The starting design was a 76-residue helical minibinder set against a DUF952 domain-containing protein from Gammaproteobacteria. All structures and binding effects described here were predicted by computation, not measured.

Target: MSYLYRVVPKKDWIEALSRGRVPRCPADSRRDRVHMNELVDVELVANLWFSVEEEPVALEVDVSGLTECLRWEARAEEPYGIWPNLYVEGIPAERVVRVLQLKKDIGNAGTGGFMLGETFNG

Starting binder: MTPEEFREAHLMVARINGGFKNGDLSREKTIERLKELLGKVEDPAFRAALQYFIKVAEEEPKEETLRVIKEWVIKN

A model of the two together, with the target as the first chain:
Amino acid sequence: MSYLYRVVPKKDWIEALSRGRVPRCPADSRRDRVHMNELVDVELVANLWFSVEEEPVALEVDVSGLTECLRWEARAEEPYGIWPNLYVEGIPAERVVRVLQLKKDIGNAGTGGFMLGETFNG
Amino acid sequence: MTPEEFREAHLMVARINGGFKNGDLSREKTIERLKELLGKVEDPAFRAALQYFIKVAEEEPKEETLRVIKEWVIKN
């Protein structure tokens, strides 16, 4: 199984449930593809580009049937590296197998930044 | 510093900046968290960056502090 991730505002996931696909952000529309993330980068992306008011969630997407639309491309803009891009009009809602919650890092030593709310052991 | 240790510390910088951005950390708490991280990081370049972020947080408006740290996180 092959999974990639997309951080979206909660309202975009709600729209996807009614319309069948996740709406593109303006940057994806300009580039005519959907930028995706690996799991290890989800928290970074959330903290870089999302506000608490947007209530972002991370969509876990099964891309195993979409390999012909998937390209791993270098980014000159940010963050540097090889990143997966999905060349589709929008992520089909039916391919989202799990919605990961992003919660504030709270507590005595907490930062208040986003962290994945589904804590996994190991 | 191993690549994994770098990645974890780098993510912690992003989390601290996110907390400051969201209003969950005051300026004073943001500085406190940066100093705590500085105490855990041994890489000289990373330590220099943290020292600079602390100075900026102490001396500049919130928006400038947020921008400086975000730009470093993006570049590194």

Binder helices 1 and 4 lay against a target helix bearing the hydrophobic Leu44, Leu48 and Trp49. Binder Arg15 and Asp24 formed salt bridges with target Glu43 and Lys104, respectively, and Arg33 in helix 2 hydrogen-bonded to the target loop from Asn108 to Gly110. Each mutant was compared with the parent, the best design up to that point. Below, replaced residues are the binder's and their contact partners are the target's.

K21R/I74V changed Lys21, which hydrogen-bonded to the backbone of Asn47 and Phe50, and Ile74, which rested on Leu48 and Trp49. In silico, affinity declined relative to the parent. No reliable pose emerged, though the smaller valine may have covered the hydrophobic patch less well.

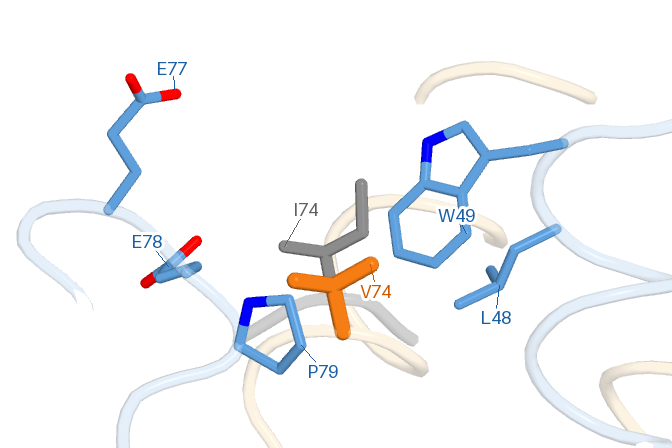
I74V beside target Leu48 and Trp49, with the old side chain gray, the new one orange and target residues blue. Here and below, any dashes link polar atoms that lie close in one sampled model; the discussion ignores those that don't recur across predictions.

R7N/L11M altered Arg7, which grazed Val40, and Leu11, which lay against Glu43 and Leu44. It yielded a looser predicted binder whose placement was uncertain. Flexible methionine may have fitted the helix surface less snugly than leucine.

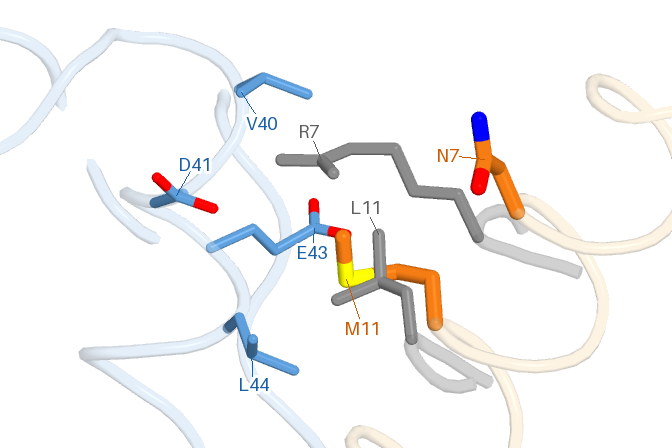
R7N and L11M near target Val40, Glu43 and Leu44.

G18Y/I74N replaced Gly18, in slight contact with Asn47 and Gly113, and Ile74, over Leu48 and Trp49. It made predicted binding much weaker and left no dependable pose. Tyrosine may have crowded position 18, and polar asparagine was probably a poor partner for the hydrophobic patch.

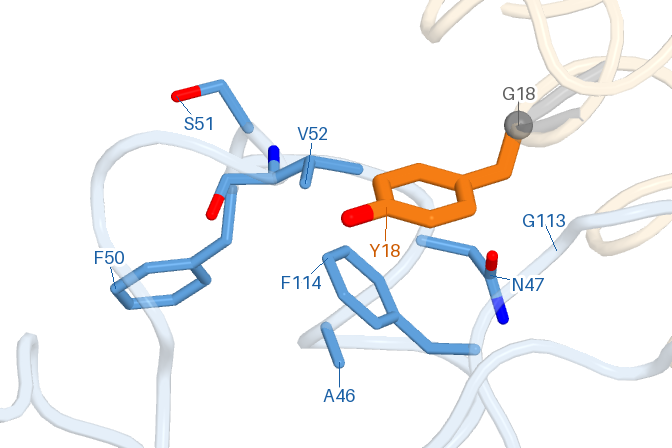
G18Y, overlaid on the parent's pose, near target Asn47, Phe50 and Gly113.

R7K/I16R changed Arg7, at the edge of Val40, and Ile16, which leaned on Thr111. Computed affinity fell steeply, and the complex could not be modelled with confidence. A long, charged side chain plausibly disrupted the packing at Thr111.

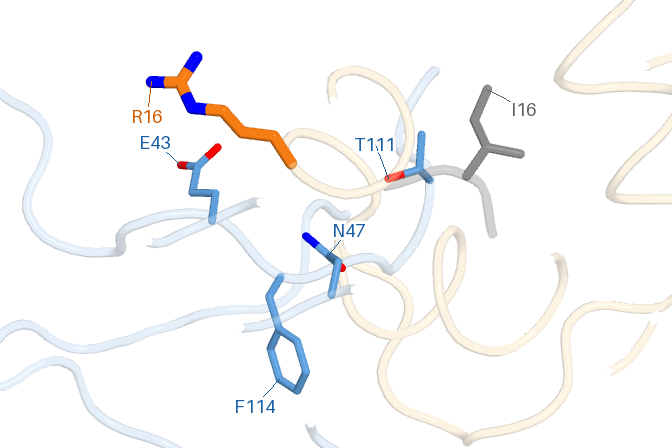
I16R, overlaid on the parent's pose, near target Asn47 and Thr111.

L11Q/G18D/G19N/D24Q replaced Leu11, on Glu43 and Leu44; Gly18 and Gly19, which brushed Asn47 and the stretch from Thr111 to Gly113; and Asp24, which paired with Lys104 and touched Gly112. The mutant was predicted to bind far more loosely, with no clear pose. It gave up both a hydrophobic side chain and the charge needed for a salt bridge, and either loss could have contributed.

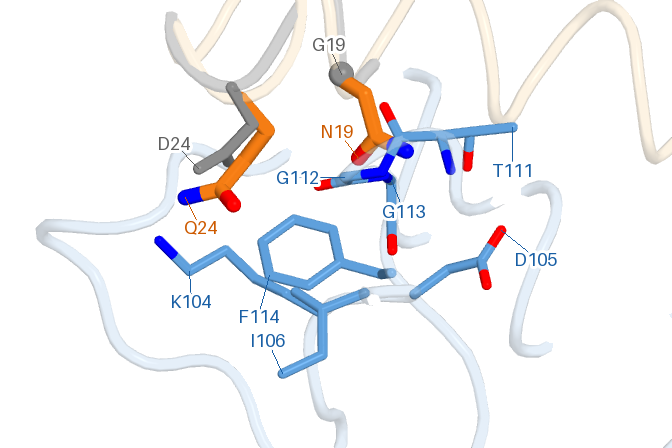
D24Q and G19N, overlaid on the parent's pose, near target Lys104, Thr111 and Gly112.

G19N/I74F enlarged Gly19, which skimmed Thr111, Gly112 and Gly113, and Ile74, on Leu48 and Trp49. Predicted binding became much weaker, and the pose was unresolved. Position 19 may have lacked room for a side chain, or the flat ring may have fitted poorly at 74.

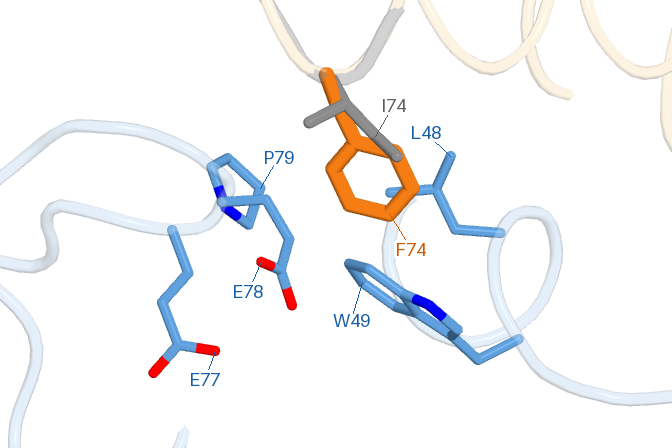
I74F, overlaid on the parent's pose, near target Leu48 and Trp49.

R15F/N22W changed Arg15, which paired with Glu43 and lay on Thr111, and Asn22, which contacted Val52. Modelled affinity dropped far below the parent's, without a trustworthy pose. Phenylalanine could not form the salt bridge, and tryptophan may have been too large beside Val52.

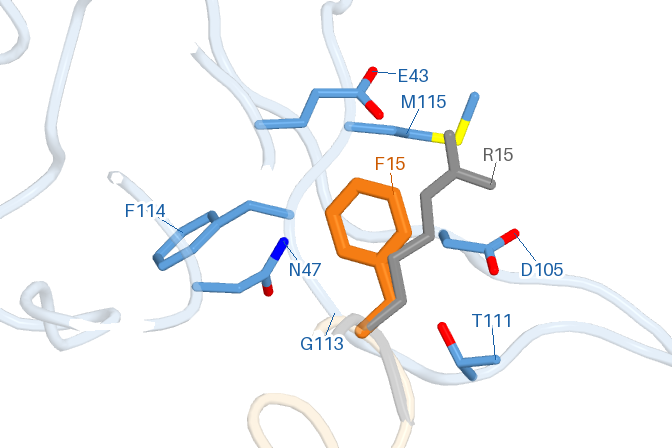
R15F, overlaid on the parent's pose, near target Glu43, Thr111 and Met115.

H10V/N22Y replaced His10, against Leu44, and Asn22, against Val52. It gave a far looser predicted binder that could not be placed reliably. Ring bulk at 22 was again a possible cause, as was valine's low helix propensity.

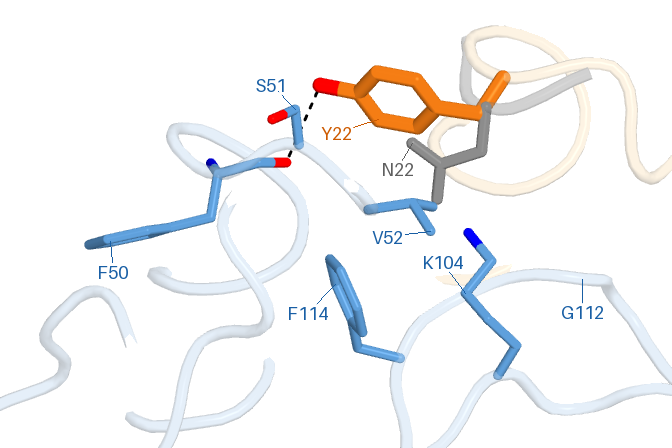
N22Y near target Phe50, Ser51 and Val52.

N17F/V73L changed Asn17, which had no persistent contact, and Val73, which sat on Leu44 and Leu48. Predicted binding became much stronger, and this mutant became the parent. Phe17 lay against Asn47 and Leu48, Leu73 kept valine's partners, and binder Arg15 gained a backbone hydrogen bond with Thr111. Fuller burial of Leu48 probably helped, although neither replacement was tested alone.

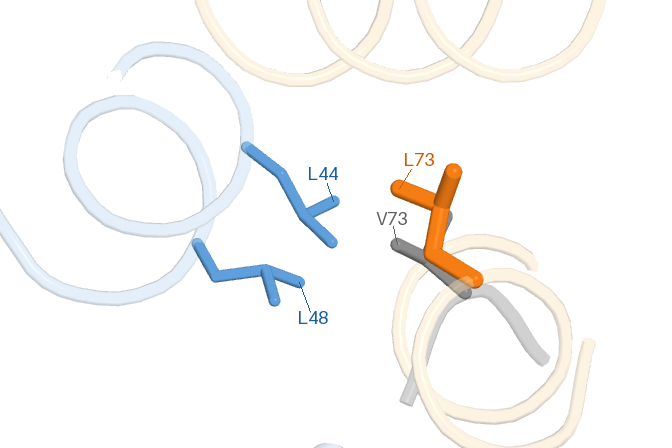
V73L beside target Leu44 and Leu48.

G18N/L73V added a side chain at Gly18, which barely reached Asn47 and Gly113, and reverted Leu73, on Leu44 and Leu48. In silico, affinity was on par with the parent, which was retained. Asn18 hydrogen-bonded to Asn47 and packed against it and Phe114, while binder Lys75 reached Glu78. However, Val73 touched only Leu48, binder Phe17 and Lys21 lost their contacts with Asn47, and the new bond to Thr111 disappeared. Gains and losses apparently balanced.

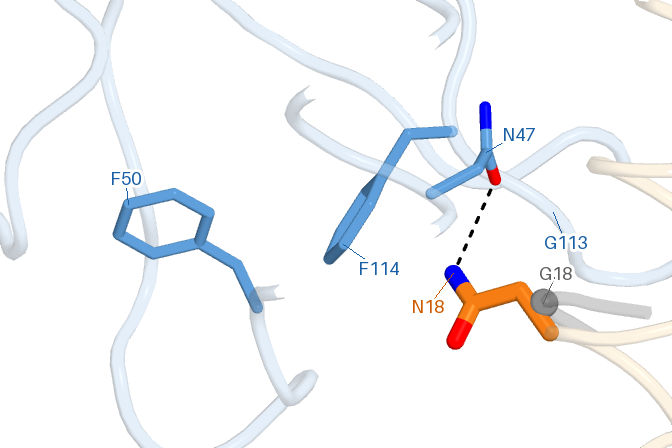
G18N among target Asn47, Phe50 and Phe114.

G18N/L25I/E42K/L73V repeated those replacements and also changed Leu25, on Thr111, and Glu42, which had no stable contact. This yielded a tighter predicted binder, which became the parent. Asn18 now hydrogen-bonded to Lys104 and to the backbone of Asn47 and Phe50, while Ile25 stayed on Thr111 and Lys42 remained off the target. Other contacts shifted as in the preceding mutant. The comparison pointed to L25I, E42K or both, perhaps acting indirectly by settling Asn18 into its polar site.

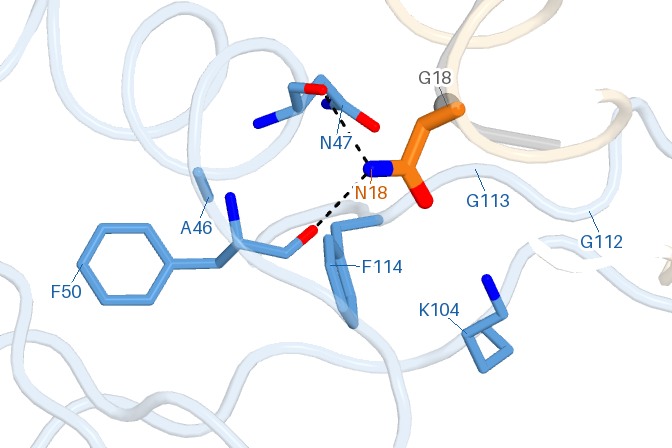
G18N among target Asn47, Phe50, Lys104 and Phe114.

R15Q/R33Y replaced Arg15, which paired with Glu43 and contacted Thr111 and Met115, and Arg33, which bonded to the backbone from Asn108 to Gly110. It made computed binding much weaker, and no convincing pose remained. Losing the salt bridge together with arginine's grip on the loop was a likely cause.

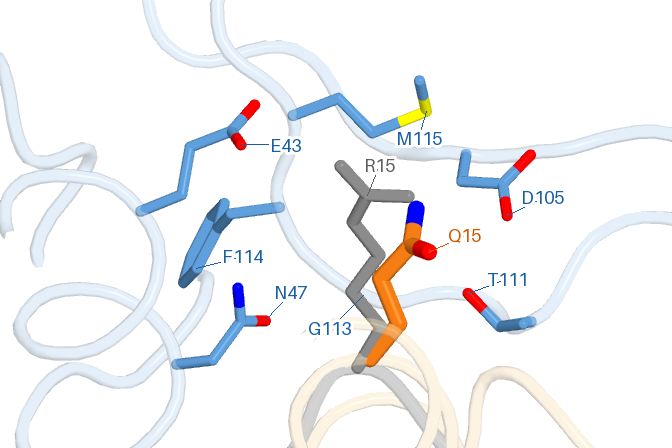
R15Q, overlaid on the parent's pose, near target Glu43, Thr111 and Met115.

N18Y/N22H changed Asn18, hydrogen-bonded to Asn47, Phe50 and Lys104, and Asn22, on Val52. Predicted affinity declined sharply, and the pose was uncertain. Tyrosine probably could not reproduce the compact amide's bonds, and rings at either position had accompanied large losses before.

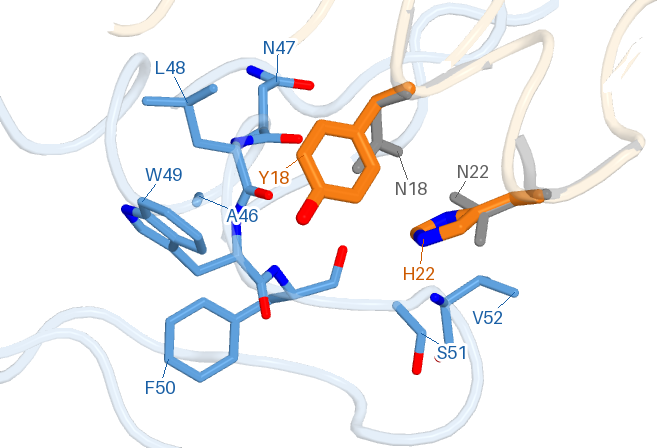
N18Y and N22H, overlaid on the parent's pose, near target Asn47, Phe50 and Val52.

H10K/F53L replaced His10, against Leu44, and Phe53 in helix 3, which made no lasting target contact. The mutant was predicted to bind more tightly and became the parent. Lys10 only grazed Leu44 and Leu53 stayed clear of the target, but binder Arg15 gained a hydrogen bond to the Phe114 backbone. The replaced residues' contacts did not explain the gain; a small shift in the binder's own packing was possible.

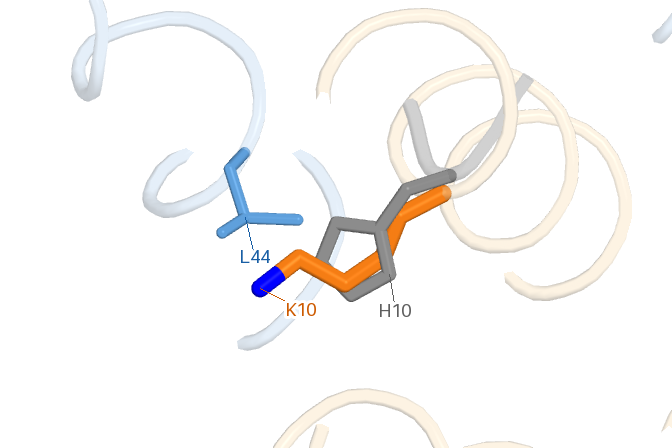
H10K beside target Leu44.

R7K/I16M/K21D/R33Y changed Arg7, now resting on Val40; Ile16, on Thr111; Lys21, now only brushing Leu48 and Phe50; and Arg33, on the loop backbone. Predicted binding became much weaker. Met16 kept Thr111, but Lys7 barely reached Val40 and Asp21 lost contact. Tyr33 packed along the loop and bonded to Ala109 and Gly110, but not Asn108. Binder Arg15 lost its bond to Phe114, while binder Lys70 gained one to the Leu48 backbone. The added contacts apparently did not make up for those lost.

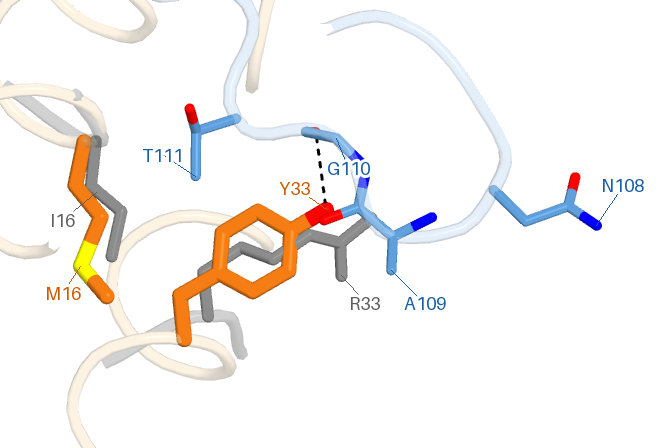
R33Y and I16M along the target loop from Asn108 to Thr111.

E8R/F17Y altered Glu8, which had no regular contact, and Phe17, on Leu48. Computed affinity matched that of the parent, which was kept. Arg8 stayed off the target and Tyr17 still covered Leu48, suggesting that the ring mattered and the hydroxyl added little.

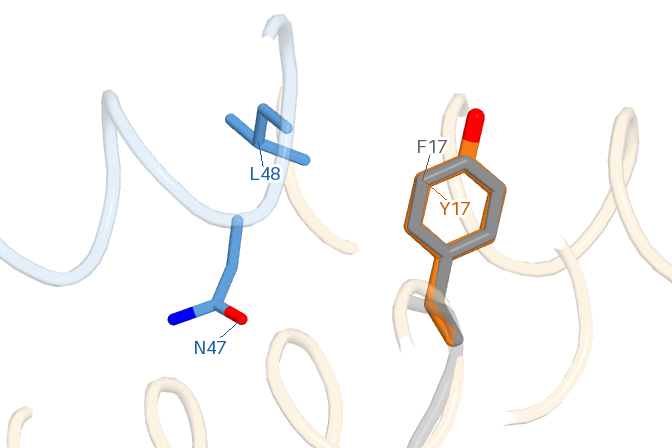
F17Y beside target Asn47 and Leu48.

The best design overall carried H10K/N17F/G18N/L25I/E42K/F53L, with position 73 back at valine. It was predicted to bind far better than the starting design, through a confidently modelled interface.

Final binder: MTPEEFREAKLMVARIFNGFKNGDISREKTIERLKELLGKVKDPAFRAALQYLIKVAEEEPKEETLRVIKEWVIKN

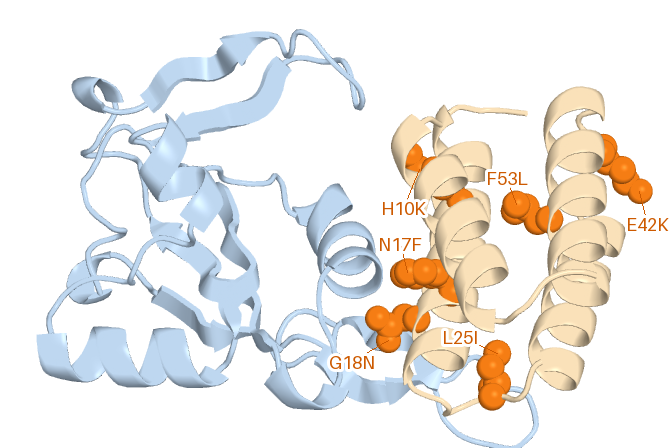
The final complex, with the target pale blue, the binder pale orange and side chains that differ from the start as orange spheres.

Overall, the predictions favored nonpolar cover for target Leu44, Leu48 and Trp49, supplied by binder Leu11, Phe or Tyr at 17, Val or Leu at 73, and Ile74. They favored aliphatic residues at 16 and 25 against Thr111, and a small amide at 18 to bond with the backbone of Asn47 and Phe50. Every improved design kept binder Arg15 opposite Glu43, Asp24 opposite Lys104, and Arg33 on the loop from Asn108 to Gly110.

The predictions disfavored mutants with rings at 18 or 22, asparagine in place of Gly19, a charge at 16, or any tested replacement of Arg7, Leu11, Arg15, Lys21, Asp24, Arg33 or Ile74. Because replacements were always made in groups, these preferences for individual positions remained inferences.